User: How can a small helical binder grip a surface where greasy side chains lie among charged groups and exposed backbone? My target is a DUF2922 domain-containing protein from Veillonella montpellierensis.

Target sequence: MVERQVLYLKFATPSGKESSVTVAHPKAGLTLADVTKVASVITDKQALESANKEPLVSFKKAYIVTTTTQELV

Starting binder: DEEEELKEAYRLFRERLESASDPEELRRYFYEFQYMLISFLLSDFPSSSILEILKEIYKVMIKKLEEAGILEEFRESGFKDLLFFAYAEEEEQ

The two are predicted to dock like this:
Amino acid sequence: MVERQVLYLKFATPSGKESSVTVAHPKAGLTLADVTKVASVITDKQALESANKEPLVSFKKAYIVTTTTQELV
Amino acid sequence: DEEEELKEAYRLFRERLESASDPEELRRYFYEFQYMLISFLLSDFPSSSILEILKEIYKVMIKKLEEAGILEEFRESGFKDLLFFAYAEEEEQ
């Protein structure tokens, strides 16, 4: 049985588009406060850009998606 | 192994960075490096060997930005804040 987790950070650009930043193997026990600390650097310093070369300027939400794969034998 | 694949990917990134001289290419690599730091801060791969590779990439990045005459553009870009968080985590281990 294989379990995978990916952290998604959702941001908005100046044009109003949604852009996602993904992090594989997120730390166990991450809180919104932990993530918001990093997301604030991204928005305040415009540290990352979207695929369309727009800065990420507003942090909207964060969540973890867990996927479980079970091989049938 | 995913960690070894990540280390190799980062070493290959360092080689691309060492070979780059075009300012626009270096700006793109700088954003890639900032993503690497963000991933290190939020991922459970906080090993000393990954941080060591990131420290080496930082030294090369600063050198390349300085050689291209664009280092000053990045003083307020947030990467120092991200490095400070990375160093703080290492000291707590």

Model: It has to bury nonpolar surface while giving partners to the polar groups it covers. At the start, the binder's second helix lies across target V21, V38, I42 and L48, with the following loop beside H25 and the fifth helix near V41. Every structure and effect on binding here comes from a prediction model, not from measurement.

User: What about Y31D, F40Y, L41K and G78P? Binder Y31 rests on target A47, L48 and E49, hydrogen-bonding to E49, while L41 touches target V38. F40 and G78 only graze the target.

Model: Predicted binding is much weaker. D31 puts a negative charge beside target E49, and K41 scarcely reaches V38. Repulsion and lost packing probably outweigh P78's new contacts with target K45 and A47.

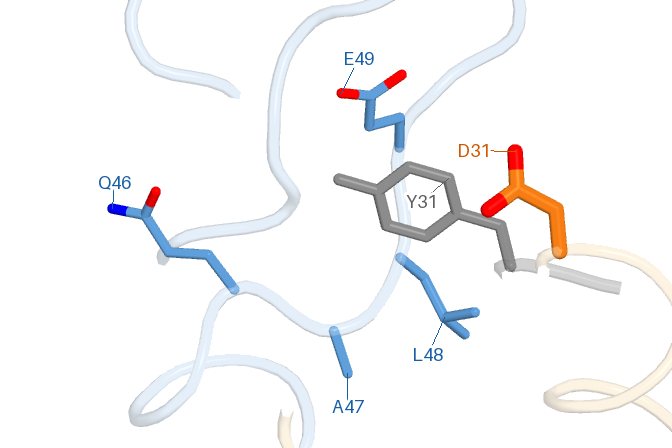
Y31D beside target Q46, A47, L48 and E49, with the old side chain gray, the new one orange and target residues blue. Dashes in these pictures mark polar contacts in a single prediction; the text follows the consensus of the predictions, so the two can differ.

User: And Y31H, L41E and S43Q? Binder S43 hydrogen-bonds to the backbone of target A24 and H25.

Model: This variant scores below the start. H31 reaches only target E49, E41 leaves V38, and Q43 meets V23 but loses the H25 bond. Less nonpolar coverage is a likely cost.

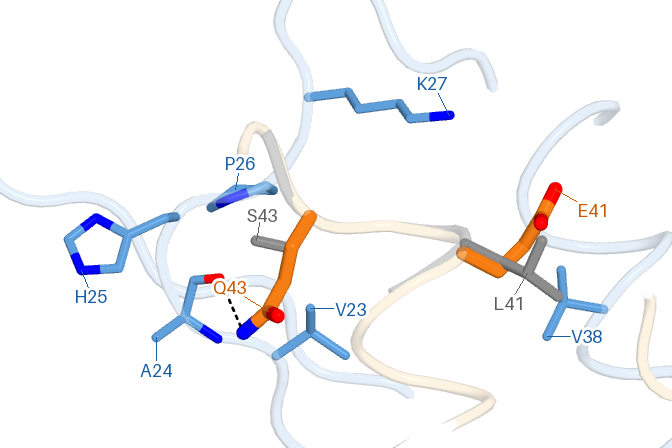
S43Q and L41E near target V23, H25, K27 and V38.

User: What happens with E2R, R28K, Y31A and S43T? Binder E2 hydrogen-bonds to target H25, and R28 has no lasting partner.

Model: Predicted affinity is far lower, and the binder has no reliable placement. Removing the ring at 31 may contribute, but there are no contacts to check that against.

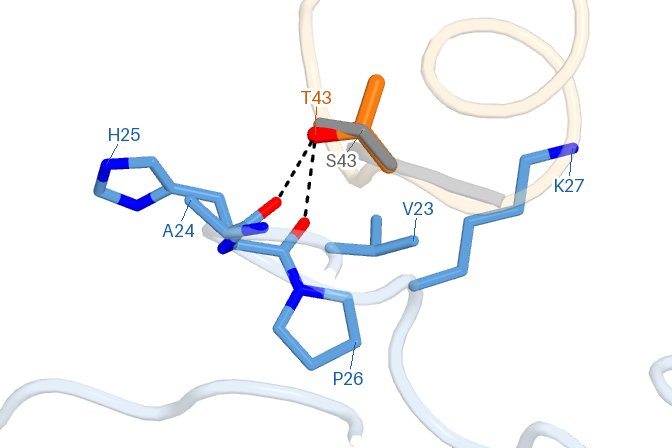
S43T with target V23 through K27.

User: Suppose we take Q34R, I38W and F45H. Binder Q34 bonds to target A47's backbone, I38 sits against target V38, I42 and L48, and F45 leans on target H25.

Model: The set is computed to be very unfavorable, leaving the binding mode uncertain. Tryptophan may be too bulky for isoleucine's place, though the other swaps could matter too.

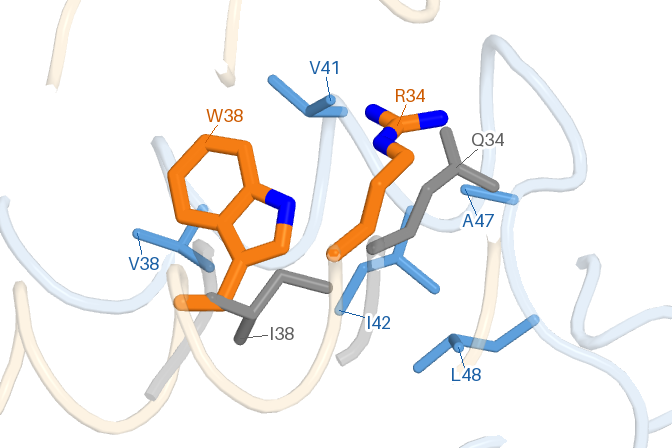
I38W and Q34R among target V38, I42, A47 and L48.

User: How about Q34N, F45L and F74L? Binder F74 makes no consistent target contact.

Model: These are predicted to strengthen binding, and the variant becomes the working design. N34 keeps the bond to target A47, L45 still meets H25, and binder L42 gains target L30. The contacts change too little to explain the gain.

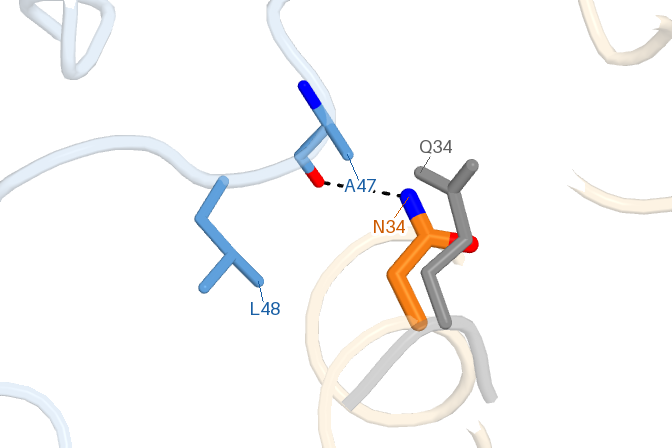
Q34N next to target A47 and L48.

User: What do Y31F and F85M do? Binder Y31 offers its hydroxyl to target E49, and F85 lies against target K37.

Model: The pair scores above the working design and is kept. F31 still covers target A47, L48 and E49, so the hydroxyl seems dispensable. M85 shifts to target V38, and salt bridges appear from binder E24 to target K53 and binder R27 to target E49. Either swap could be responsible.

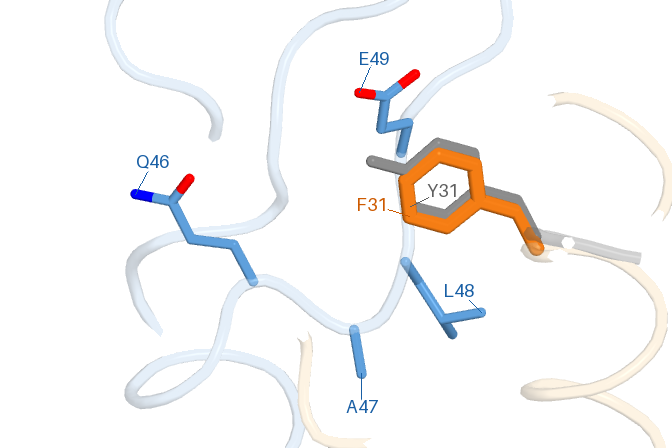
Y31F against target Q46 through E49.

User: Consider S39N, L42F and D81Q. Binder S39 brushes target V23, L42 nestles among target L7, V23, V35 and V38, and D81 now pairs with target K45.

Model: Predicted binding is weaker. N39 meets target V23 and F42 adds L30, but Q81 trades the salt bridge for contact with V41. The lost charge pair or crowding by the ring could account for it.

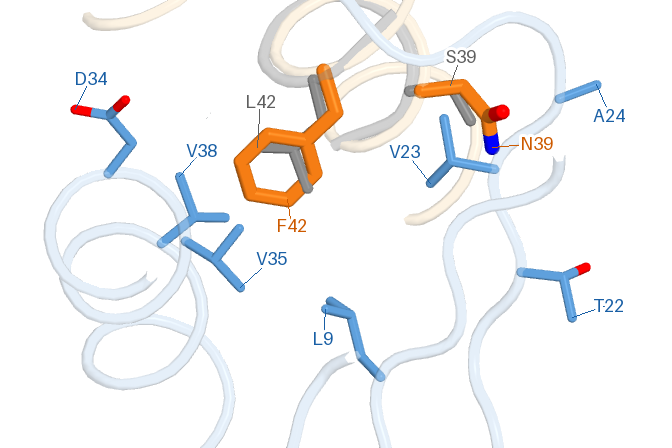
L42F and S39N near target V23, V35 and V38.

User: And E24K, F31L and L42T? These alter the partner of target K53, the ring over target A47 to E49, and that same leucine.

Model: Predicted affinity is lower. K24 loses its partner, L31 touches only target E49, and T42 keeps just L7 and a backbone bond to K27. The smaller side chains probably leave nonpolar surface uncovered.

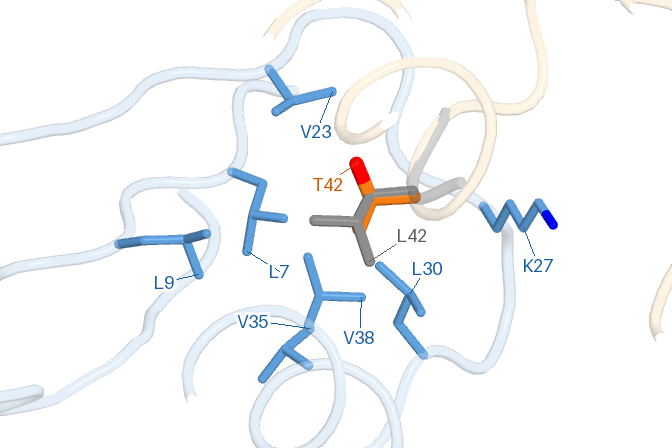
L42T amid target L7, V23, V35 and V38.

User: What of R27N, S39D and S77R? Binder R27 pairs with target E49, S39 skims target V23, and S77 lightly touches target K45 to A47.

Model: The combination is computed to be favorable and is carried forward. N27 gives up the salt bridge, but R77 takes over target E49 while also lying against Q46 and bonding to its backbone. Arginine's reach and multiple hydrogen-bond donors plausibly help. D39 stays marginal.

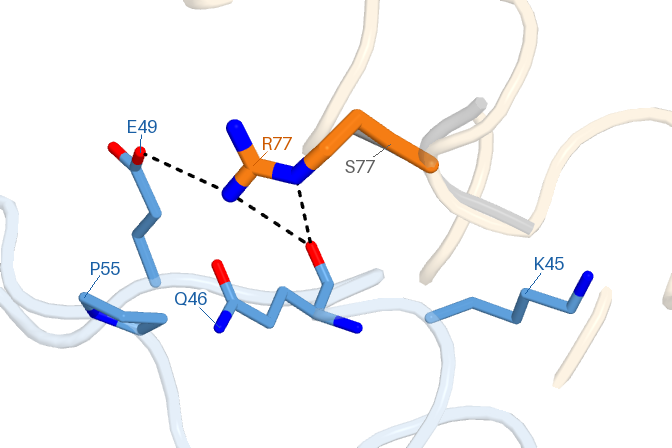
S77R with target K45, Q46, E49 and P55.

User: How do E24K and F31L fare alongside E76I? Binder E76 now only grazes target K45.

Model: They score below the working design. I76 is equally peripheral, the bridge to target K53 disappears, and L31 misses A47. With L42 intact this time, suspicion falls on the repeated swaps, without separating them.

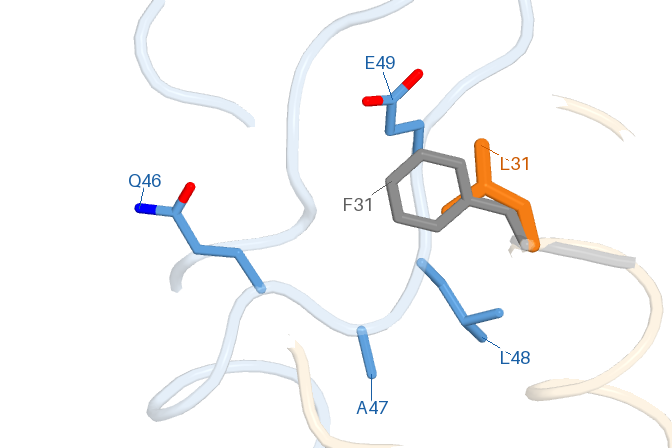
F31L beside target Q46 through E49.

User: Take Y35F, L42F, R77K and L82Q. Binder Y35 touches target V21 and bonds to T22's backbone, L82 rests on target V41, and L42 and R77 hold their nonpolar and polar partners.

Model: These are predicted to weaken binding sharply. F35 lacks the hydroxyl for target T22, K77 loses arginine's bonds, and Q82 withdraws from V41. F42 adds target V35, but binder I38 loses target V38. Even conservative swaps seem able to remove important bonds.

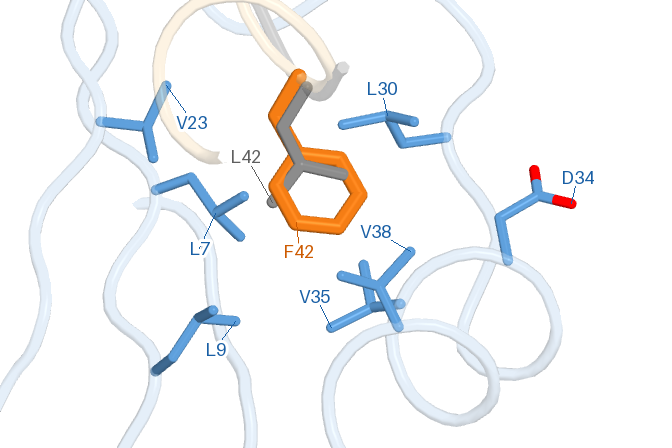
L42F surrounded by target L7, V23, L30, V35 and V38.

User: What about D39S, D44G, E89Q and E91A? Binder D44 contacts target H25, K27 and A28, and E89 pairs with target K27. D39 is marginal, and E91 has no regular partner.

Model: Predicted binding is stronger, making this the working design. G44 retains only the backbone bond to target H25, Q89 hydrogen-bonds to K27, and position 39 returns to serine. The contacts don't explain the improvement, though glycine's flexibility or less negative charge might.

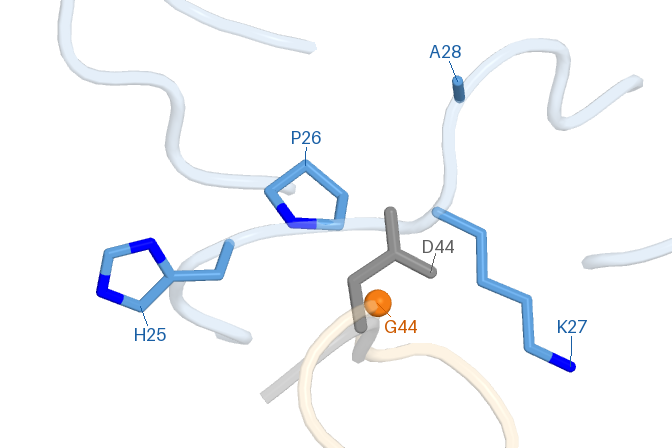
D44G alongside target H25, P26, K27 and A28.

User: And Y35W, L42D, L45N and R77V? The old residues' partners include target T22, V23, H25 and E49, respectively.

Model: The variant scores far below the working design and has no dependable docked position. Burying aspartate among nonpolar target side chains would be costly, but it is only one suspect.

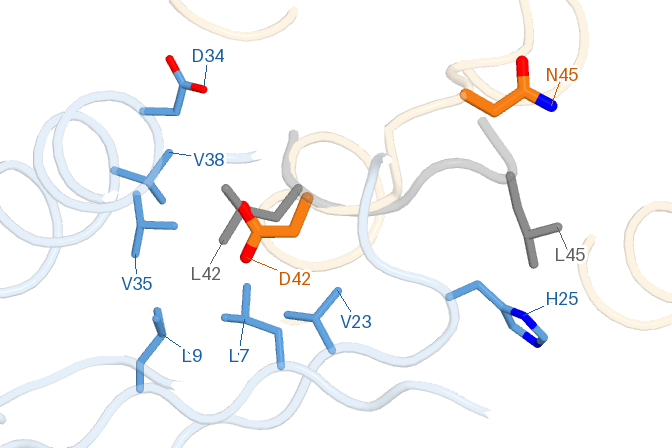
L42D and L45N near target L7, V23, H25 and V38, with the variant laid onto the earlier design's pose.

User: What follows from S39T, L41F, L45V and Q89K? Binder L41 touches target V38, and both its backbone and Q89 bond to target K27. S39 borders target V23, and L45 meets H25.

Model: Predicted affinity is lower. T39, F41 and V45 keep similar packing, but both bonds to target K27 go, as does binder S43's bond to H25. The end of the helix may be displaced, and K89 could repel the target lysine.

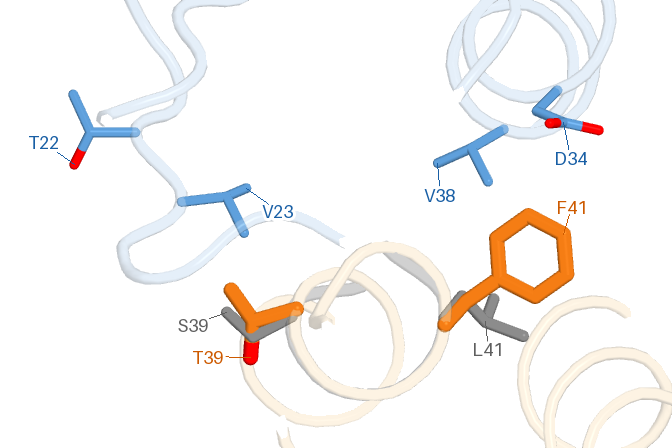
L41F and S39T near target T22, V23, D34 and V38.

User: How about F31K, Y35N and S43T? The binder's rings cover target V21 and A47 to E49, while S43 bonds to target H25.

Model: This is computed to be strongly unfavorable. K31 forms a salt bridge with target E49 but abandons A47 and L48, while N35 loses T22 and hardly reaches V21. T43 bonds to target A24 and H25, so the missing rings are the likelier cause.

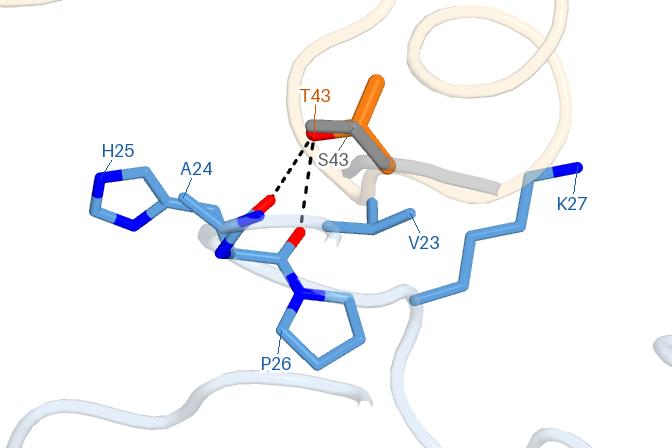
S43T beside target V23 through K27.

User: Suppose we use L41Y, L45G and Q89Y, at the positions touching target V38, H25 and K27.

Model: Predicted binding is weaker. Y41 and Y89 pack against target V38 and K27, respectively, but neither bonds to K27. G45 loses target H25, as does binder S43. Added bulk apparently cannot replace these contacts to the target loop.

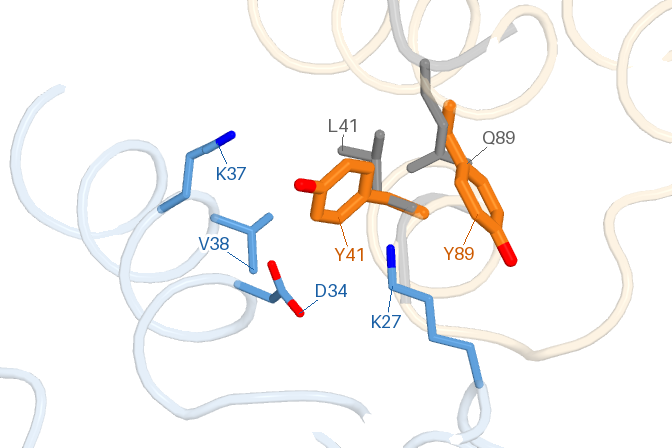
L41Y and Q89Y with target K27, D34, K37 and V38.

User: And L41I, L42Y and D81N? Both binder leucines touch target V38 and bond to K27, while D81 pairs with target K45.

Model: The variant scores below the working design. Y42 gains bonds to the backbone of target D34 and V38 but leaves V23. I41 loses its K27 bond, and N81 the salt bridge. As with phenylalanine at 42, extra contacts need not mean a better fit.

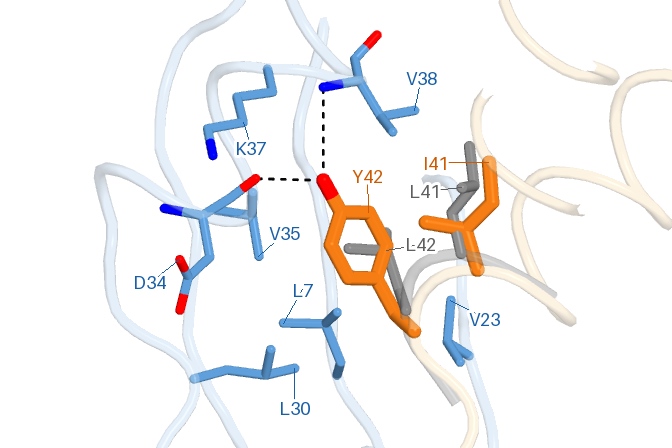
L42Y and L41I among target L7, V23, D34, V35 and V38.

User: Which design comes out best overall?

Model: The working design, which scores far above the start and has a confidently predicted interface. It carries R27N, Y31F, Q34N, D44G, F45L, F74L, S77R, F85M, E89Q and E91A.

Final binder: DEEEELKEAYRLFRERLESASDPEELNRYFFEFNYMLISFLLSGLPSSSILEILKEIYKVMIKKLEEAGILEELRERGFKDLLFMAYAQEAEQ

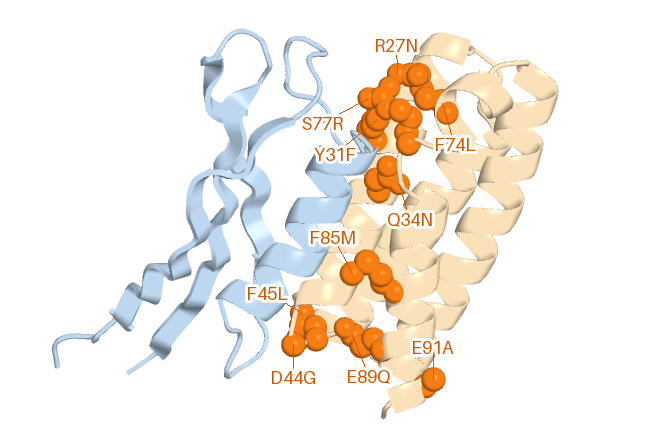
The whole final complex, with the target pale blue, the binder pale orange and side chains that differ from the start as orange spheres.

User: So what does this target want from a binder?

Model: Swaps always come in groups here, so each preference is an inference. The predictions favor a nonpolar center, with binder I38, L41 and L42 around target V38, and L82 and M85 over target V41 and K37. They favor an aromatic ring at binder 31 across target A47 to E49, and tyrosine at 35 to cover target V21 while bonding to T22.

Around that center, they favor polar partners: binder N34 for target A47's backbone, R77 for target Q46 and E49, E24 for target K53, D81 for target K45, and Q89 for target K27. Binder S43, G44 and L45 follow target H25.

The predictions argue against charged or small residues at binder 31, charges at 41 or 42, bulky rings at 38, 41 or 42, and giving up the hydrogen bonds along the target's H25 to K27 loop.